User: The target is a fimbrial subunit from Proteus mirabilis.

Target sequence: MTNELRFFFGKNVGINKVDGINYTESVNYTLVCDANLKGWDLGLSIIGPKTQFDEAALQTNIPDLGIHLTQDGKPFKLNERIAISPDSPPVIQAVPVKRPGSTLPEGAFEVSATLLAEYQ

Starting antibody Fv, numbered sequentially along each chain: VH: EVQLQQSGAELVRPGALVKLSCKASGFTFTDYKIHWVKQRPEQGLELIGWIKPKRGKTIYDPKFQDKASITADTSSNTAYLQLSSLTSEDTAVYYCARKGIVELDYWGQGTTLTVSS VL: DIKMTQSPSSMSASLGESVTITCKASRDIKNFLSWYQQKPWKSPKTLIYYAEFLEDGVPSRFSGSGSGQDYSLTISSLESDDTATYYCLQSIGDLWTFGSGTKLELK

This is the structural model for those sequences.
């Protein structure tokens, strides 16, 4: 069984404050598992546009602005499936980051991604 | 680097049994499903089935349920496709491929099977 | 069981042109669709996953689009190296189905 959840991340941010720490938000999600597969591990993945400067960052509509993702404080790379326990799902957080050495234009940003869970 | 290395070409008689192999390297074999895909000459691609090596779970397309048996040996990082009661309809190239997230991201080079009297 | 209807079965086009290949699923597959290129005597190569995202190393002149039941692969600025057979693959659930393929030849 495969479950997916589309989530959106967007807002106006102070471009001076984009430092990989400010504007951190948690991704709310709930895992519902079949009872006859109790005790099986899950695979968890994020599907979305990837930046060229950070393998764990979603590409926004602003080329030098990405949304960095973590799972329990570790980078959550977009091309990776991680093994998780449904009884202890990781905390997923998202934070704006910019391409090193760039200057961000002013403006709002938006991005969406899909969180995919599957039995292992 | 991720690789799937398949066994060499086979020439077999009708009614025989053959076991094709697919040796994985460059990734944790038990973490990925391995798919088997059939391609007859000048034809398209058909899924046969897949195996998740960690627990040995298999799924088969109904068309291959009585033809194919997929296994894996985690000690050698090798998946196998066994085909039984061979006929000329089984003459094809057989691929193994690794499941990425929602796609088949790495493919073996293919094994040509010829069933001829 | 999900049926994939791929069209056209074959086509010819000139260098520099743009072509579009379509796949229609018998039900909503929620963007669980990928596109593959297969050159003669070679294994398939992944071009597009999740309907629209380019696999690493694939030129941006390949693009995927669609949703629900209807999906397309567009190849712009055709090059001679694009001569191949193209397949879609739906990947919703446990049993996956390929399209029948589209053979593309450059004039």

The structures and binding outcomes here are computational estimates, and none has been measured.

The first mutant is light F32L+Y50K. In CDR-L1, F32 packs against target T2 and L116, while Y50 in CDR-L2 rests on I47 and T114. What happens?

Reply: It is expected to be a much weaker binder, so the start remains the running best. No reliable pose emerges. Removing both rings probably strips hydrophobic cover from the target's strands, though neither edit is tested alone.

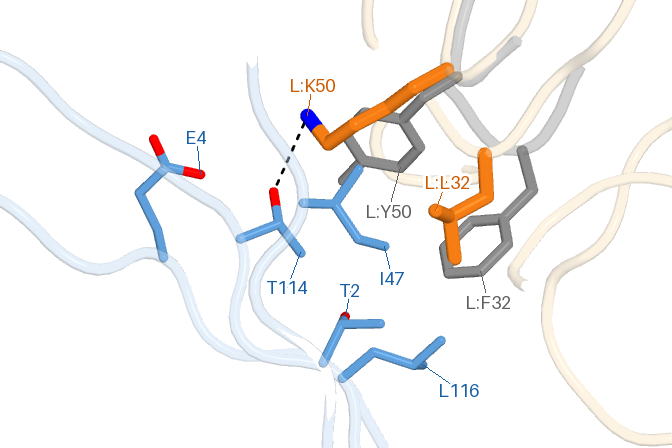
Light F32L+Y50K by target T2, E4, I47, T114 and L116, with old side chains gray, new ones orange and target residues blue. These views use one predicted model apiece and draw its polar contacts as dashes; the text goes by what most predictions agree on, which may be fewer bonds.

User: What about heavy I101A? This CDR-H3 isoleucine contacts target S45, I47, N79, E80 and R81.

Reply: A much weaker binder is expected, and the complex cannot be modelled with confidence. Alanine's lone methyl is probably too small to fill this spot between strand and loop.

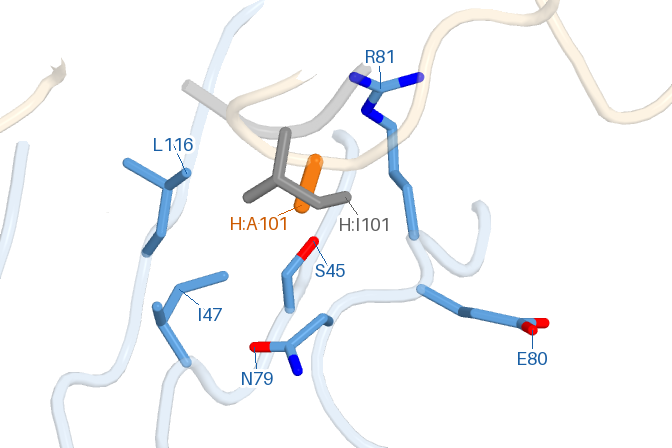
Heavy I101A amid target S45, I47, N79, E80 and R81.

User: And heavy K52N+I101V, which changes that isoleucine along with a CDR-H2 lysine lying against target Q120?

Reply: This mutant is expected to be a stronger binder and becomes the running best. V101 keeps the isoleucine's partners except R81, N52 only grazes Q120, and heavy K33 now packs there. Valine apparently preserves enough branched, nonpolar bulk, but the gain cannot be assigned to either edit.

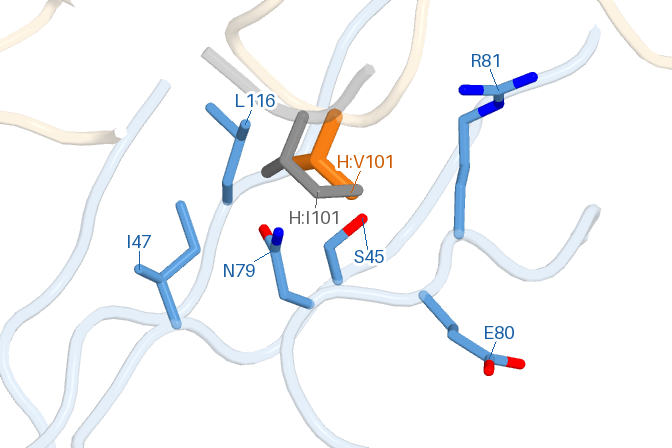
Heavy I101V amid target S45, I47, N79, E80 and R81.

User: Next is heavy G100E, in CDR-H3. The glycine's backbone hydrogen-bonds to target R81.

Reply: The result is expected to be a much weaker binder. E100 keeps that bond and adds a salt bridge to R81, but heavy K99 loses its bridge to E118 and heavy K57 leaves W40. A side chain here may unsettle the loop, costing more than the new charge pair returns.

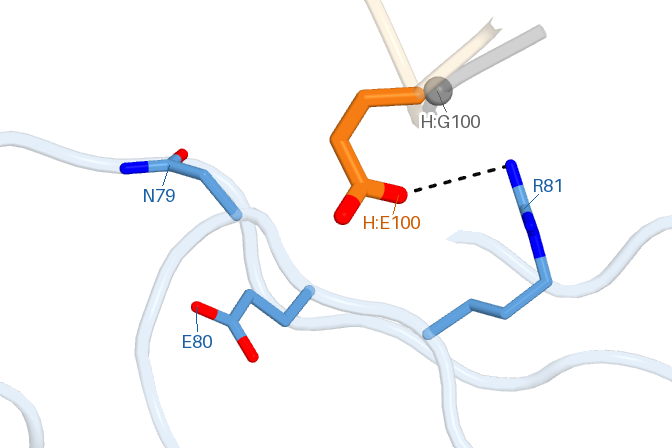
Heavy G100E beside target N79, E80 and R81.

User: How does heavy K33Y fare? That CDR-H1 lysine packs against target Q120.

Reply: Predicted binding is about unchanged, and the running best stands. The tyrosine merely brushes Y119 and Q120. Heavy R55 gains a hydrogen bond to the Q120 backbone and heavy V102 reaches I47, while heavy K57 loses W40, so the changes may cancel.

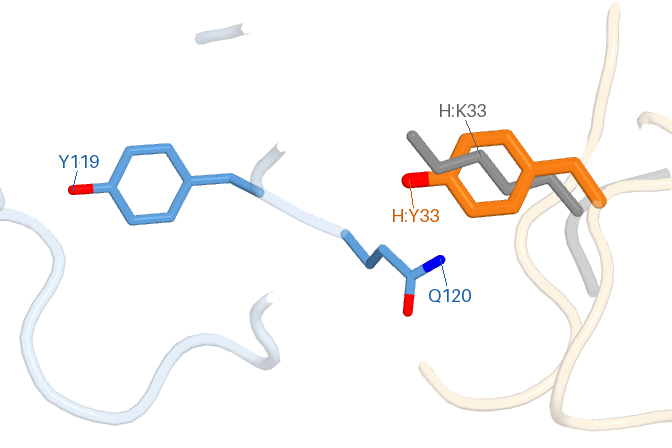
Heavy K33Y near target Y119 and Q120.

User: What if the same lysine on Q120 gets the edit heavy K33I?

Reply: That is expected to be a stronger binder, and it takes over as the running best. I33 stays against Q120, heavy N52 gains a hydrogen bond to D41, and heavy V102 meets I47, although heavy D31 loses its bond to R81 and light Y50 slips off T114. A compact, branched side chain may fit here better than a long lysine or a broad ring.

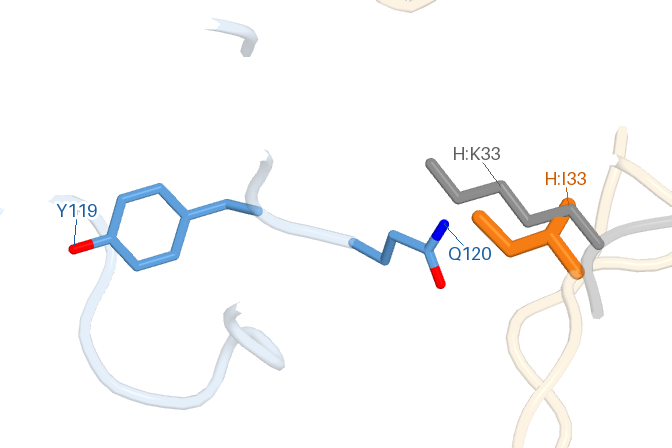
Heavy K33I near target Y119 and Q120.

User: Now heavy V101R+light F53Y. In the running best, V101 touches target S45, I47 and N79 through R81, and F53 in CDR-L2 covers I47, G48 and P49.

Reply: Expect a much weaker binder. Y53 keeps the same partners, whereas R101 hydrogen-bonds to the L78 backbone and abandons I47, E80 and R81. Heavy R55 also loses its salt bridge to D41. A long, charged residue in a site suited to valine is the likelier cause, though the pairing leaves that unproven.

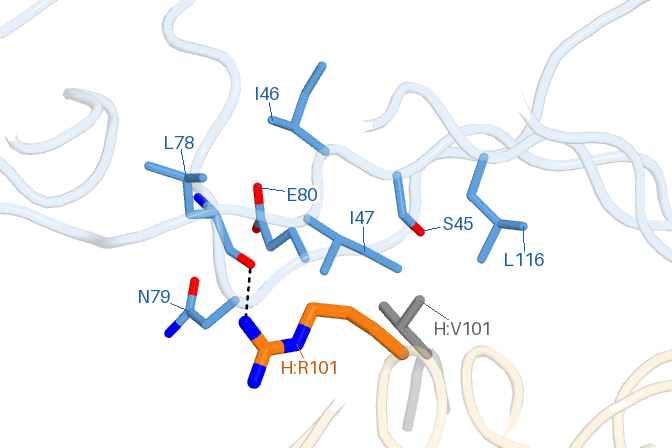
Heavy V101R among target S45, I47, L78, N79 and E80.

User: What comes of heavy I33L+light Y49R? I33 sits against target Q120, and the framework residue Y49 against N79.

Reply: The pair is expected to give a weaker binder. R49 still reaches N79, but L33 hardly meets Q120, and the hydrogen bonds from heavy N52 to D41 and heavy E103 to N79 disappear. Leucine's different branching, the added charge, or both could be responsible.

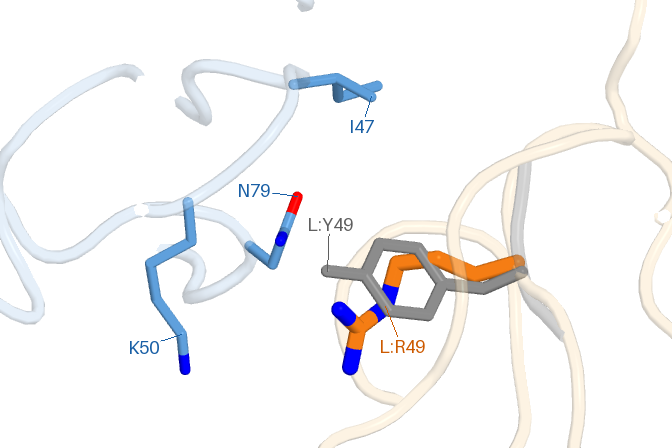
Light Y49R near target I47, K50 and N79.

User: Consider light F32Q+Y49K, replacing the ring on target T2 and L116 and the ring on N79.

Reply: This one is expected to be a much weaker binder. K49 hydrogen-bonds to the N79 backbone, but Q32 only skims T2, L116 and E118, and heavy V101 and V102 both lose I47. New polar contacts seem a poor exchange for the lost hydrophobic packing.

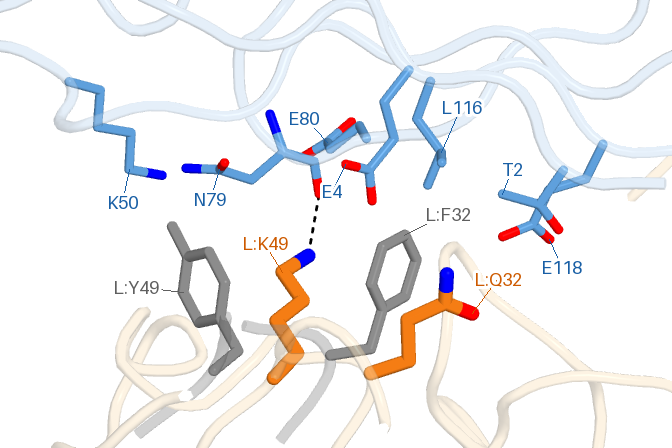
Light F32Q+Y49K by target T2, K50, N79, L116 and E118.

User: What about heavy K99M? This CDR-H3 lysine forms a salt bridge with target E118.

Reply: A weaker binder is expected. Methionine has similar length but no charge, so the bridge goes, leaving faint contact with R81 and Q120. Heavy N52 and R55 also lose their bonds to D41. The positive charge opposite E118 appears to matter.

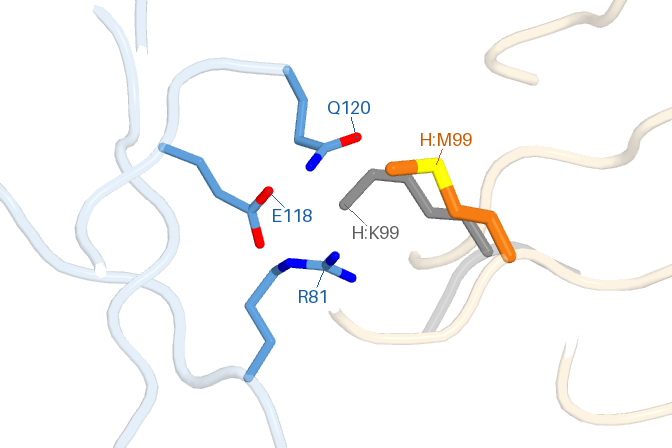
Heavy K99M near target R81, E118 and Q120.

User: And light F32Y, adding a hydroxyl to the ring on target T2 and L116?

Reply: It is expected to bind about as well as the running best, which stays. Y32 trades those partners for packing and a hydrogen bond with E4, while heavy R55 swaps its D41 bridge for a bond to the Q120 backbone. Either aromatic residue seems acceptable here.

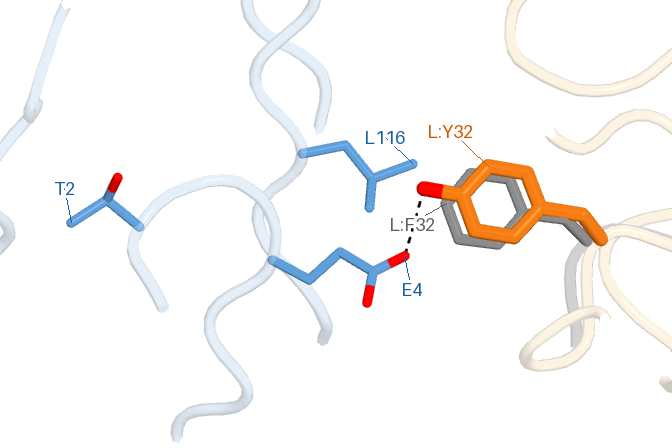
Light F32Y beside target T2, E4 and L116.

User: How about heavy N52L+G100E? N52 now hydrogen-bonds to target D41 and the Q120 backbone, while G100 has no lasting contact.

Reply: This mutant is expected to be a much weaker binder, with no dependable pose. Leucine's side chain cannot form hydrogen bonds, but G100E alone is already very costly in an earlier design, so the share due to N52L is unknown.

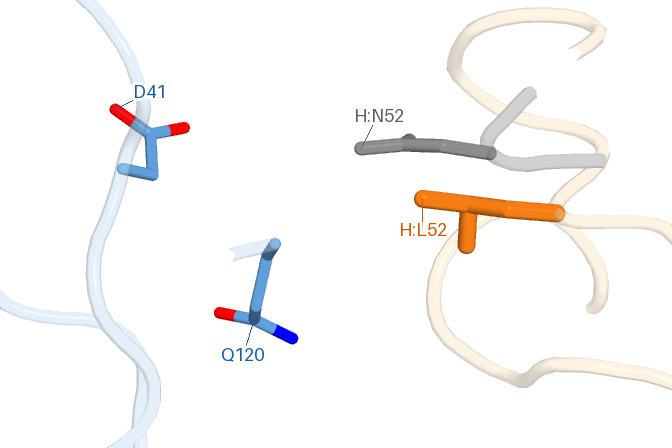
Heavy N52L beside target D41 and Q120.

User: Next is heavy D31H+light K30H+light D56A. D31 in CDR-H1 grazes target R81 and Q120, K30 in CDR-L1 forms a salt bridge with E4, and D56 in CDR-L2 forms one with K50.

Reply: Together they are expected to make a weaker binder. H31 remains marginal, H30 scarcely reaches E4, and A56 makes no consistent contact. Losing both salt bridges is a plausible cause, although their separate contributions are unknown.

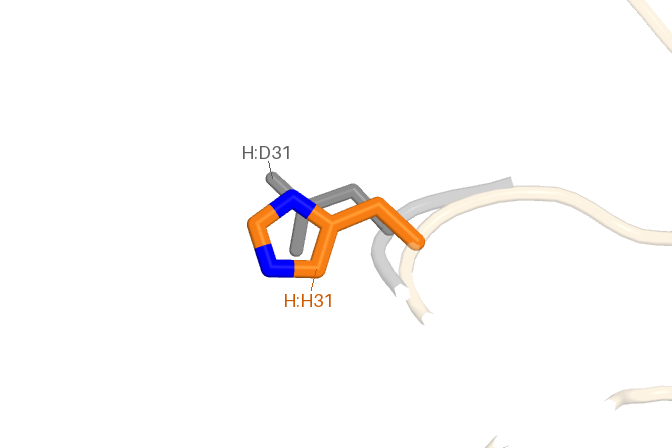
Heavy D31H, with no target residue close enough to be drawn.

User: What of heavy K54R+light Y49F+light F53L? K54 in CDR-H2 only brushes target D41, Y49 packs against N79, and F53 covers I47, G48 and P49.

Reply: The mutant is expected to be a stronger binder and becomes the running best. R54 forms a salt bridge with D41 as heavy R55 gives up its own. F49 keeps N79, L53 keeps G48 and P49, and light Y50 regains T114 with a hydrogen bond. Arginine's reach and a better-seated Y50 may help, but no edit can be credited individually.

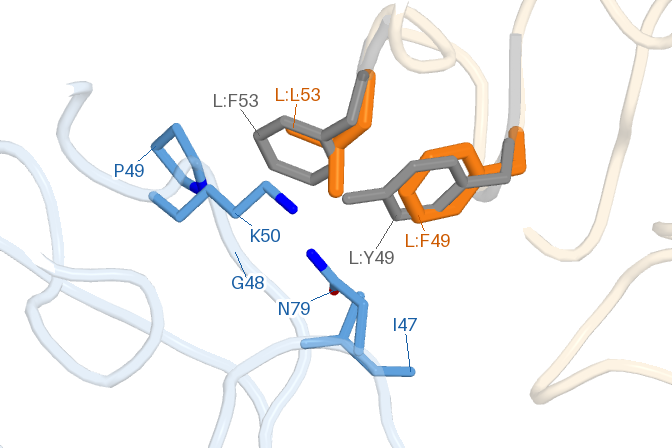
Light Y49F+F53L by target I47, G48, P49, K50 and N79.

User: Which design is best overall?

Reply: That latest mutant, which is expected to be a much stronger binder than the start and has a confidently modelled interface. It carries heavy K33I+K52N+K54R+I101V and light Y49F+F53L.

Final sequence: VH: EVQLQQSGAELVRPGALVKLSCKASGFTFTDYIIHWVKQRPEQGLELIGWINPRRGKTIYDPKFQDKASITADTSSNTAYLQLSSLTSEDTAVYYCARKGVVELDYWGQGTTLTVSS VL: DIKMTQSPSSMSASLGESVTITCKASRDIKNFLSWYQQKPWKSPKTLIFYAELLEDGVPSRFSGSGSGQDYSLTISSLESDDTATYYCLQSIGDLWTFGSGTKLELK

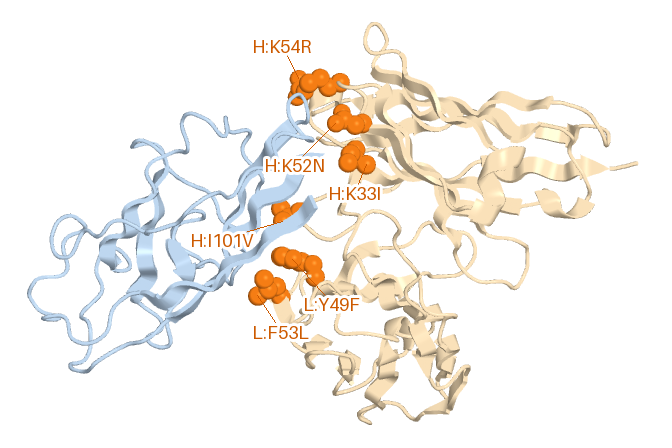
The whole final complex, with the target pale blue, the binder pale orange and side chains that differ from the start as orange spheres.

User: So what does this target want from a binder?

Reply: The predictions favor nonpolar cover over the strand residues I47, T114 and L116 and the nearby loops. That means a branched residue such as valine at heavy 101, phenylalanine or tyrosine at light 32, and tyrosine at light 50, with light F49 on N79 and light L53 on G48 and P49. At target Q120, they favor isoleucine at heavy 33.

Around that packing, they favor matched polar partners: heavy K99 for E118, heavy N52 and R54 for D41, light K30 for E4 and light D56 for K50. Only the first of these is isolated by a single edit.

They disfavor alanine at heavy 101, glutamate in place of heavy G100, and methionine at heavy 99. On evidence from combined edits only, they also argue against arginine at heavy 101, a positive charge at light 49 or 50, and losing the ring at light 32. A new salt bridge or hydrogen bond is no assurance of a predicted gain when established contacts are lost with it.